User: The target is a guanylate cyclase domain-containing protein from Sorangium.

Target sequence: MITDISAFSSSKLEIGSAVKVPSATVLFVDMRSSTRRAYELGAAKTYITMHSLLPALAHIVAEQNGYIVGFRGDGLFAVFGIDSNGNPSIGAKAVGTACQAGCYMVEAVEAAVNPILEAFDIPGDVAVGVGVDAGEIVITKIGLQGMWEITAYGDAVNRAAKLCSKGSGQVIVSTEAQTNIGTSKNGKLKISKYIPFDDNLFGQVVTSDASLLPAKMSLLG

Starting nanobody sequence: QVQLVESGGGLVQPGGSLRLSCAASGITYDNNVMGWYRQAPGKQRELVARSSRSGRTKYADSVKGRFTISRDNDKSTVYLQMNSLKPEDTAVYYCNIVEVFSPFGDADTSWGQGTQVTVSS

Backbone model:
């Protein structure tokens, strides 16, 4: 089941109203080289590529208890560390979970999405970048009667998007947010190489030795 | 229900060769992709090589020119010939099949239990 932020009880927000969330974890994931691929492939194959990619990413968000804010062209934007009502819960303590979700996304693109495309004679060379940050956000209903969306704003949202753009087949977490990754049972995450992404700000590459492993698995079932 | 049986792993010296085999049973859909992935301790699982039923192949850059994937559709078996092995190739190697029902993410993915390859002097 795909879970998005509009399914919350907070979906009863009036247009123009907002909820301040003092601490949340934000994830962006986007396909690399999407403009070039779309130009080379044409509309039909691009359409097929997106319908193979985006549902797989969304499924992983849901399996890791994140909430999709929205699809953004060739990727998605999600929030972790809030409850099913859209209220604050563990906030920035969800950074480890979001980073693990990102690692699963990188794996699923290579091990499922790309083979699906290859089976239909579409190049199986899709790669994604993933950016993770944490901080204060505002969840709001923006738009007009009959034409609205629920979305989020904040510095953590902007920084996660910038981090997302810095890698290919990589998960990059801000150095500040990285401090929330503990040594718990899920402490199979490895933090390495520093990546500059903004003036005097750095991210770090995250990898995981936890994989999407049972002997048989359906990513979309 | 697809089941995958891997064989051919083991211990080998640098510069040596190994051939991995993976026999699949219970395949229900002809449009499928078989391949090999590997995972070293503390690292994320990575592609080694894939082959579609029609024989299209893809290789990780790190193995190009040294490894060759091949496929026997009549026996539902995929092979990985590994030459010029390096210590960096040490990992558990997993066989994989993706049965594709539609291009819209409607697929069934199955994995073998893995076979250890160790390259050391």
């Amino acid at each position: 089941m795909i879970t998005d932020i509009s399914a919350f009880s907070s979906s009863k927000l009036e247009i123009g109203s907002a909820v301040k969330v003092p601490s949340a974890t934000v994830l962006f994931v986007d396909m690399r080289s999407s403009t070039r691929r779309a130009y080379e492939l044409g509309a039909a194959k691009t359409y097929i590529t997106m319908h193979s990619l985006l549902p797989a990413l969304a499924h992983i968000v849901a399996e890791q208890n994140g909430y999709i804010v929205g699809f953004r062209g060739d990727g998605l934007f999600a929030v972790f560390g809030i409850d099913s009502n859209g209220n604050p819960s563990i906030g920035a303590k969800a950074v480890g979970t979001a980073c693990q979700a990102g690692c699963y996304m990188v794996e699923a693109v290579e091990a499922a999405v790309n083979p699906i495309l290859e089976a239909f004679d579409i190049p199986g060379d899709v790669a994604v970048g993933v950016g993770v940050d944490a901080g204060e956000i505002v969840i709001t209903k923006i738009g007009l009667q009959g034409m609205w969306e629920i979305t989020a704003y904040g510095d953590a949202v902007n920084r996660a998007a910038k981090l997302c753009s810095k890698g290919s087949g990589q998960v990059i977490v801000s150095t500040e947010a990285q401090t929330n990754i503990g040594t718990s049972k899920n402490g199979k995450l490895k933090i390495s190489k520093y990546i500059p992404f903004d003036d005097n700000l750095f991210g770090q590459v995250v990898t995981s030795d936890a994989s999407l492993l049972p002997a048989k698995m359906s990513l979309l079932g | 229900q697809v089941q995958l049986v891997e064989s051919g792993g083991g211990l080998v010296q640098p510069g040596g060769s190994l051939r991995l085999s993976c026999a699949a049973s219970g395949i229900t859909y002809d449009n499928n992709v078989m391949g090999w992935y590997r995972q070293a301790p503390g690292k994320q699982r990575e592609l080694v090589a894939r082959s579609s039923r029609s024989g299209r192949t893809k290789y990780a850059d790190s193995v190009k020119g040294r490894f060759t994937i091949s496929r026997d559709n009549d026996k539902s078996t995929v092979y990985l010939q590994m030459n010029s092995l390096k210590p960096e190739d040490t990992a558990v190697y997993y066989c994989n099949i993706v049965e594709v029902f539609s291009p819209f993410g409607d697929a069934d993915t199955s994995w073998g239990q893995g076979t250890q390859v160790t390259v050391s002097s």

All structures and binding effects discussed here are computed, not measured. In the first round, what does Pro103Ala in the binder's CDR3 do?

Reply: It ranks about the same, so the starting design remains the incumbent. Proline rests against the target's Ile48 and Phe120. Alanine keeps Phe120, loses Ile48 and hydrogen-bonds through its backbone to target Ser52, which may be an even trade.

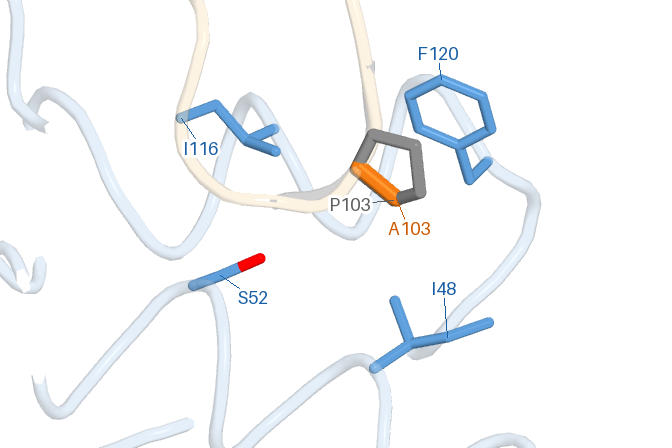
Pro103Ala, with the old side chain gray, the new one orange, and target residues including Ile48, Ser52 and Phe120 blue. In every panel, a dashed line is a polar contact in that particular model; only those that persist from model to model count as bonds in the text.

User: What about Val33Phe + Val98Trp + Val100Tyr + Gly105Lys?

Reply: That is predicted to diminish binding sharply and is dropped. The valines, in CDR1 and CDR3, cover a helical target patch formed by Pro115, Ile116, Ala119 and Phe120. The variant cannot be placed reliably. Aromatic rings may be too bulky there, but the lysine could also be responsible.

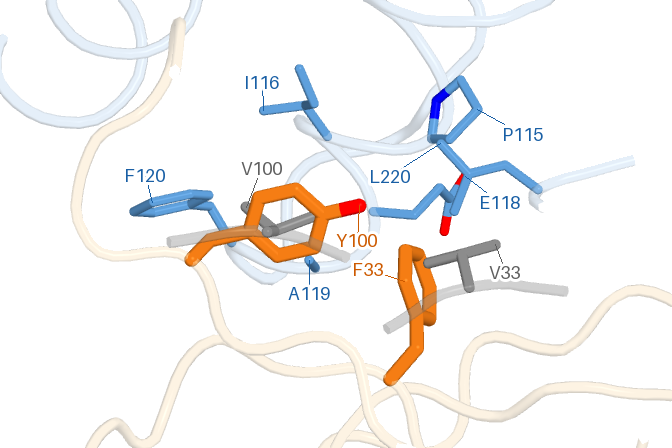
Val100Tyr and Val33Phe near target Pro115, Ile116, Ala119 and Phe120.

User: And Arg50Phe, in CDR2?

Reply: It ranks worse, so arginine stays. Arg50 forms salt bridges with target Glu110 and Glu118 and hydrogen-bonds to the Glu110 backbone. Phenylalanine lies against target Asn114, Pro115 and Glu118 but offers neither charge nor a side-chain hydrogen bond. The binder's Arg56 and Lys58 take over the glutamates, apparently without making up the loss.

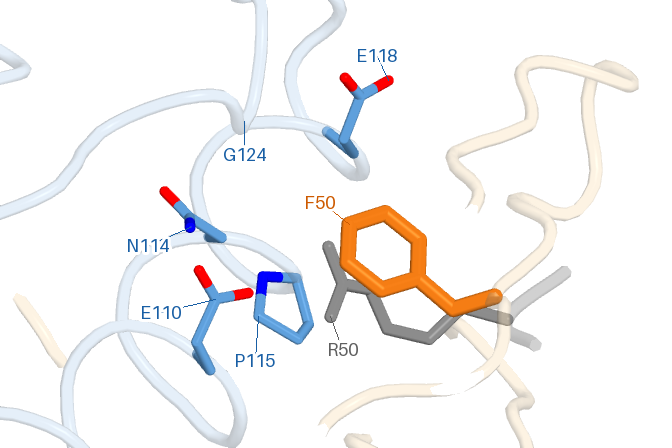
Arg50Phe beside target Glu110, Asn114, Pro115 and Glu118.

User: How does Arg56Glu + Asp106Ser + Thr109Glu fare?

Reply: It is expected to reduce affinity and is not kept. In CDR2, Arg56's salt bridge to target Asp121 gives way to neighbouring negative charges, a plausible cause. Binder positions 106 and 109 only graze the target before and after, though their effects are not separated.

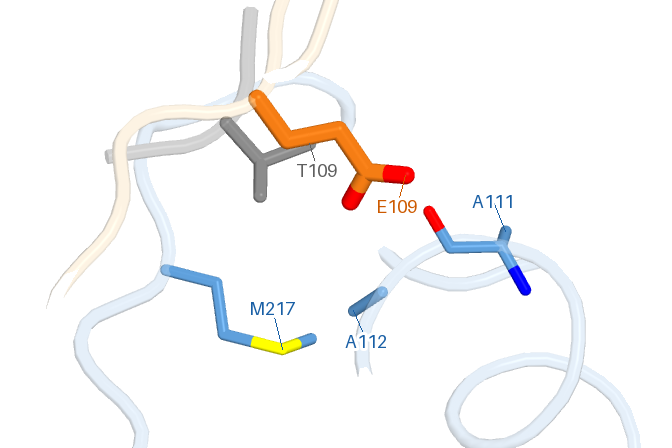
Thr109Glu near target Ala111, Ala112 and Met217.

User: What happens with Val100Leu + Phe104Ile + Gly105Arg + Ser110Leu?

Reply: This CDR3 set underperforms badly in silico. Phe104 meets target Tyr47, Ile48 and His51, whereas isoleucine reaches only Tyr47, and Leu100 loses target Phe120. Arg105 meets target Leu220, while Leu110 finds no lasting partner. Thinner hydrophobic packing may explain the drop, and the incumbent stands.

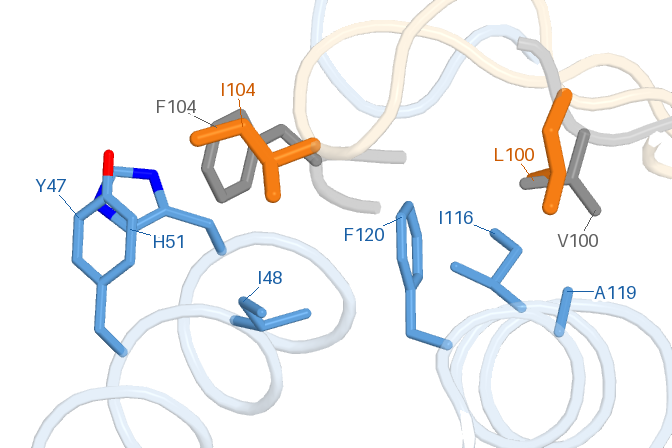
Phe104Ile and Val100Leu with target Tyr47, Ile48, His51 and Phe120.

User: What does Gly105Ile do alone?

Reply: Predicted binding is essentially unchanged, so it is not adopted. Glycine only skims the target, while isoleucine settles against its Ser52, Pro55 and Leu219. The contacts do not explain why this added packing brings no gain.

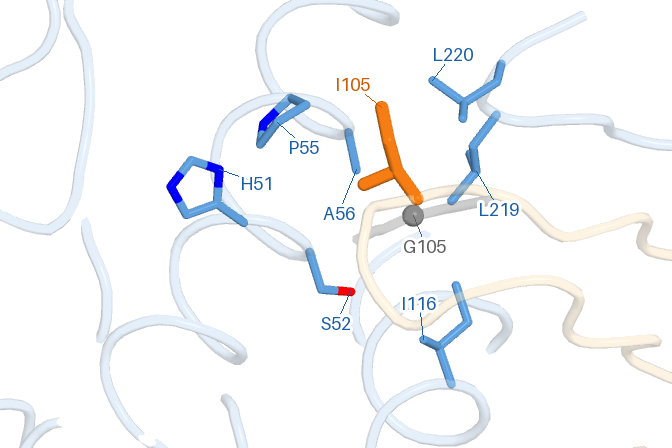
Gly105Ile among target Ser52, Pro55 and Leu219.

User: And Gly105Phe?

Reply: This replacement is predicted to boost binding and gives a new incumbent. Phenylalanine reaches the same target residues as isoleucine, plus Ala56 and Ile116. The larger, flat ring seems to span a mostly nonpolar hollow between helices that isoleucine only partly fills.

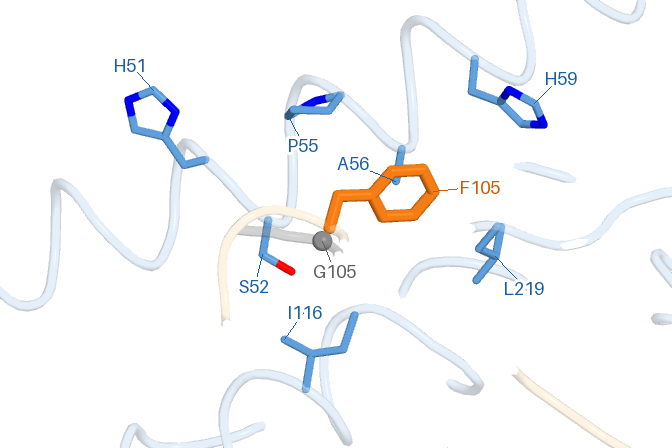
Gly105Phe among target Ser52, Pro55, Ala56, Ile116 and Leu219.

User: From there, what about Asn31Phe + Pro103Phe + Phe105Met + Asp108Val?

Reply: It ranks far worse and is discarded. Phe31 in CDR1 gains packing against target Ala119 and Phe120, and Val108 stays peripheral. Phe103 spreads onto target Tyr47 and His51 while the binder's Phe104 loses Tyr47, suggesting that the adjacent rings compete. Met105 also gives up target Ser52 and Ile116, though it gains Leu220. New contacts may count for little when they displace existing ones.

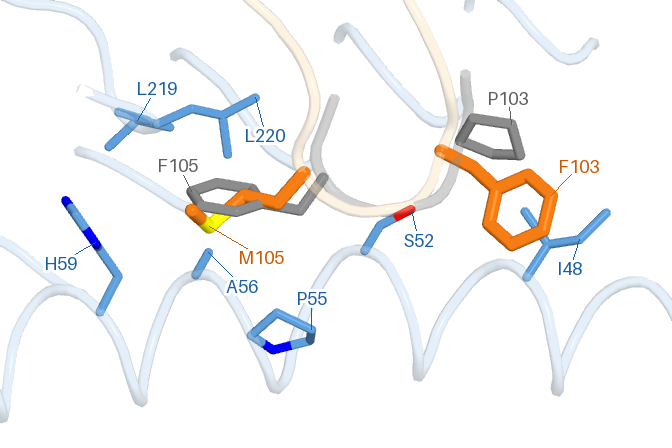
Phe105Met and Pro103Phe with target Ile48, Ser52, Pro55 and Leu219.

User: How about Lys58Arg + Phe105Gly + Ala107Leu + Asp108Ser?

Reply: The combination underperforms in silico, leaving the incumbent in place. Arg58 in CDR2 adds a salt bridge to target Glu110, Leu107 adds target Ala112, and Ser108 has no stable contact. Returning to glycine empties the hollow that Phe105 occupies, which probably outweighs those additions.

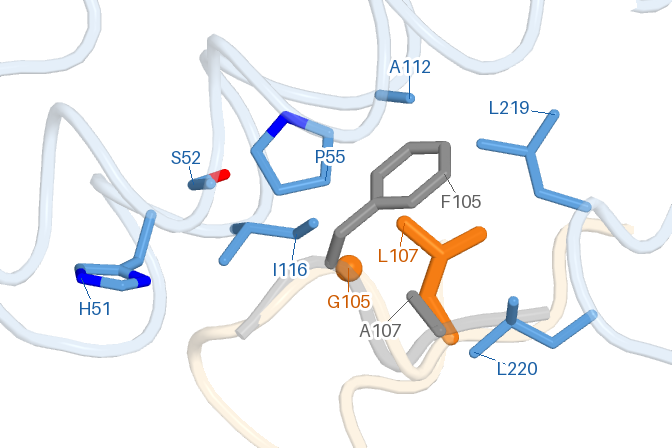
Phe105Gly and Ala107Leu near target Pro55, Ala112, Ile116 and Leu219.

User: And Lys58Arg + Phe105Leu + Ala107Phe?

Reply: This is expected to enhance affinity, and all three replacements carry forward. Arg58 keeps lysine's hydrogen bond to the target's Gly124 backbone, adds a salt bridge to Glu118 and lies along Gly124 and Asp125. Leu105 retains only target Pro55 and Ala56, while Phe107 covers target Ala112 as well as Ile116. The previous round also contains Arg58, so the hydrophobic pair at 105 and 107 may matter, but no replacement is isolated.

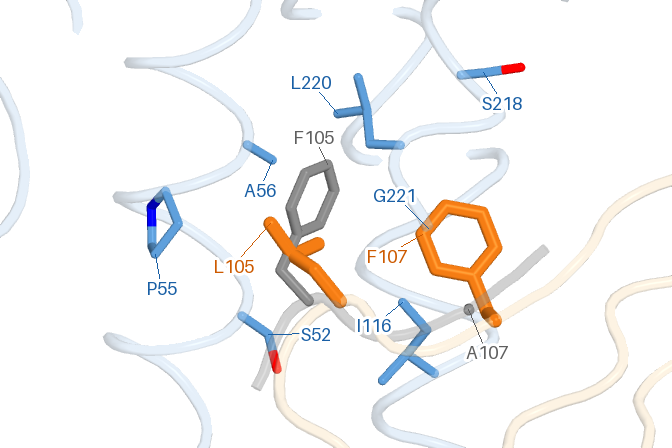
Phe105Leu and Ala107Phe with target Pro55, Ala56 and Ile116.

User: What does Ser54Arg do?

Reply: It ranks level with the incumbent and is left out. This CDR2 serine makes no lasting contact, and arginine only brushes target Ala119 and Asp121. A positive charge near an acid seems to add little without a salt bridge.

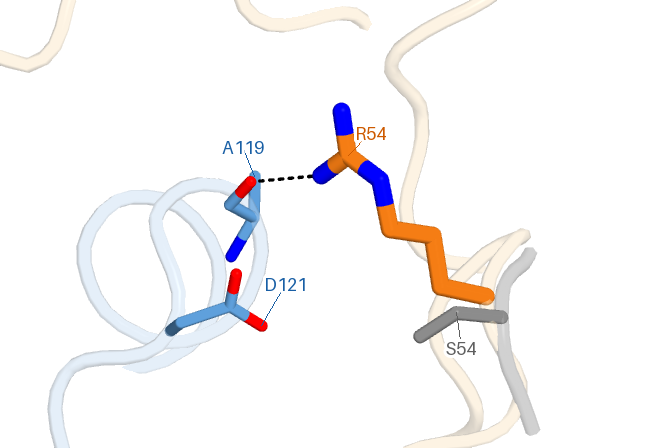
Ser54Arg near target Ala119 and Asp121.

User: What comes of Phe101Leu + Pro103Ala + Leu105Phe + Asp108Glu?

Reply: It outperforms the incumbent in silico and takes its place. The restored Phe105 sits differently, against target Ala56, Ala108, Ala112, Val113, Met217 and Leu219. Glu108 reaches target Lys216, Ala103 loses target Ile48, and position 101 stays off the interface.

Elsewhere, Phe107 gains target Leu213 and Arg56 bonds to the target's Asp121 backbone, while framework Tyr37 and Gln39 lose contacts. Having rings at both 105 and 107 plausibly fills the nonpolar surface better, although the credit belongs to the whole set.

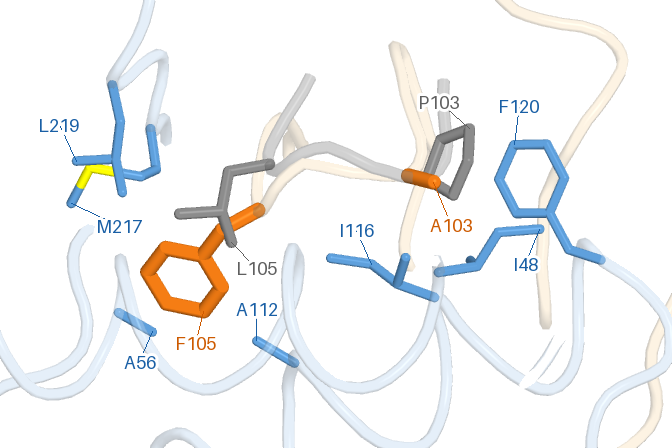
Leu105Phe and Pro103Ala with target Ala56, Ala112, Phe120 and Met217.

User: What about Val33Ala + Arg58Trp + Phe107Asn + Glu108Arg?

Reply: That is expected to reduce affinity greatly and is rejected. Phe107 touches target Ala112, Ile116, Leu213 and Met217 and pairs backbones with Met217, whereas asparagine keeps only Ile116. Trp58 loses the bond to target Gly124, Arg108 leaves target Lys216, and Ala33 trades target Ala119 for Glu118. The whole binder shifts, so blame is hard to assign.

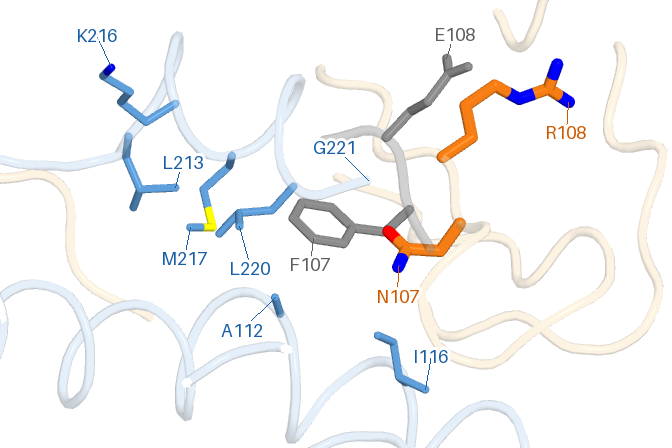
Phe107Asn and Glu108Arg near target Ile116, Leu213, Lys216 and Met217.

User: And Ser102Asp + Phe104Arg + Phe105Gln + Phe107Glu?

Reply: It ranks far worse, and the incumbent holds. No reliable bound arrangement emerges, so the new contacts are unknown. Ser102 is marginal, but the phenylalanines cover largely nonpolar target surface, where charged or polar groups would probably be costly to bury.

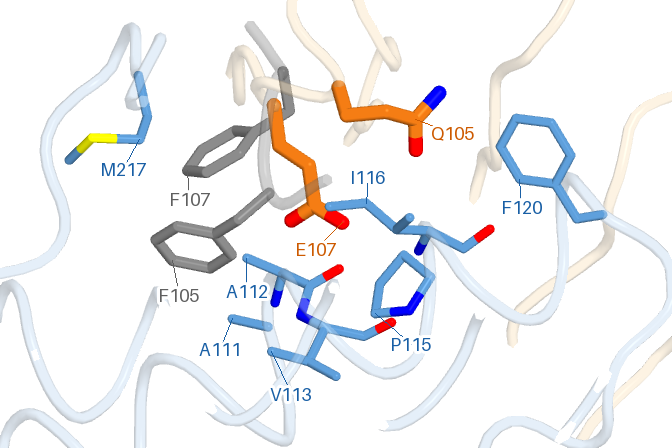
Phe105Gln and Phe107Glu, overlaid on the earlier design's pose, with target Ala112, Val113, Ile116 and Met217.

User: How does Arg56Ile + Phe105Leu + Phe107Ala do?

Reply: It is predicted to diminish binding greatly and is set aside. Ile56 still touches target Asp121 but loses the salt bridge and hydrogen bond. Leu105 withdraws from target Ala108, Ala112 and Val113, and Ala107 keeps only target Ile116 and the backbone bond to Met217. Lost charge pairing and reduced packing may both contribute.

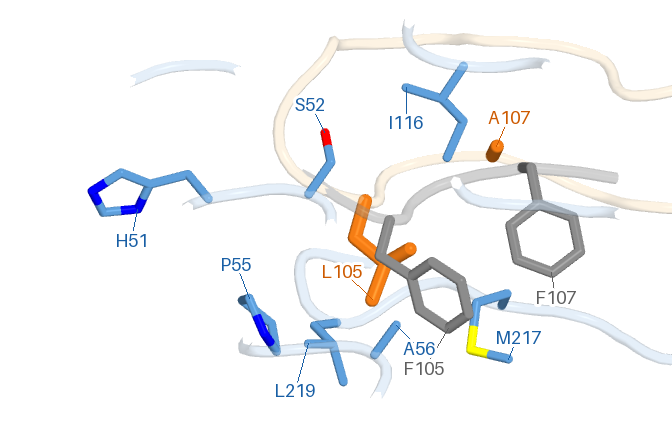
Phe105Leu and Phe107Ala with target Pro55, Ala56, Ile116 and Met217.

User: What about Ala103Ile + Phe105Leu + Phe107Leu?

Reply: This set underperforms by a wide margin in silico and is not retained. Ile103 regains target Ile48, but Leu105 moves toward target Ser52 and Pro55, and Leu107 loses target Leu213 and the Met217 backbone bond. The binder's Phe104 also loses target Tyr47, and framework Arg45 loses its salt bridge to target Glu107. Every replacement is hydrophobic, so size and shape appear to matter too.

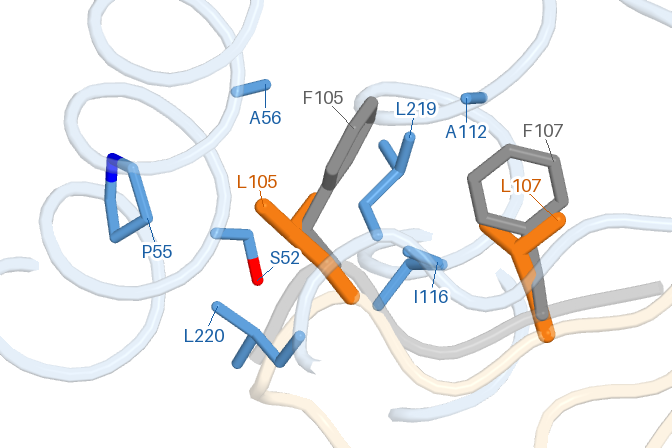
Phe105Leu and Phe107Leu among target Ser52, Pro55, Ala112 and Ile116.

User: And Arg56Tyr + Ser102Val + Phe104Gln?

Reply: It ranks far worse, so nothing carries forward. Tyr56 only skirts the target's Glu118, Asp121 and Ile122, which arginine engages closely. Gln104 loses the ring's contacts with target Tyr47, His51 and Leu220. Val102 gains target Phe120, but neighbouring Ala103 lets go of both Phe120 and Ser52. The losses at 56 and 104 are each plausible causes.

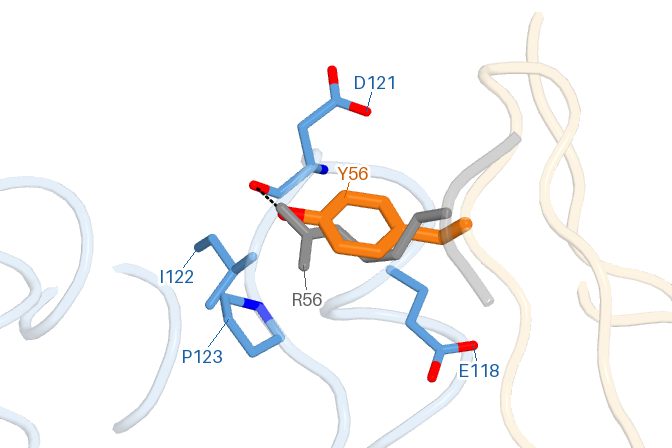
Arg56Tyr beside target Glu118, Asp121, Ile122 and Pro123.

User: Which design comes out best, and what does this target want from a binder?

Reply: The best carries Lys58Arg + Phe101Leu + Pro103Ala + Gly105Phe + Ala107Phe + Asp108Glu. It ranks far better than the start, with a confidently predicted interface.

Its sequence: QVQLVESGGGLVQPGGSLRLSCAASGITYDNNVMGWYRQAPGKQRELVARSSRSGRTRYADSVKGRFTISRDNDKSTVYLQMNSLKPEDTAVYYCNIVEVLSAFFDFETSWGQGTQVTVSS

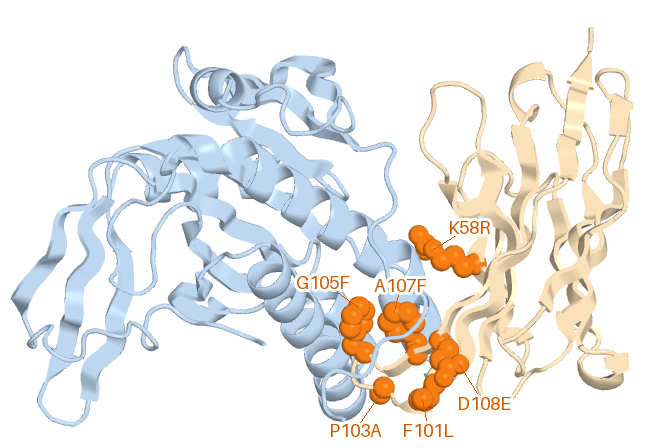
The whole final complex, with the target pale blue, the binder pale orange and side chains that differ from the start as orange spheres.

The predictions favor an aromatic CDR3. Phe104 lies against target Tyr47 and His51, while Phe105 and Phe107 fill the nonpolar surface between the target's helices and its loop bearing Leu213, Met217 and Leu219. Only Phe105 shows a predicted gain as a lone replacement. Alanine or proline suits binder position 103, and valines at 33, 98 and 100 cover the target helix from Pro115 to Phe120.

In CDR2, they favor positive side chains with definite partners: Arg50 for target Glu110 and Glu118, Arg56 for target Asp121, and Arg58 for the target's Gly124 backbone.

They disfavor replacing Arg50 with a ring. Judging from combined replacements, they also disfavor removing the positive charge at 56, enlarging the valines, crowding position 103, and exchanging the phenylalanines at 104, 105 and 107 for polar or smaller aliphatic side chains.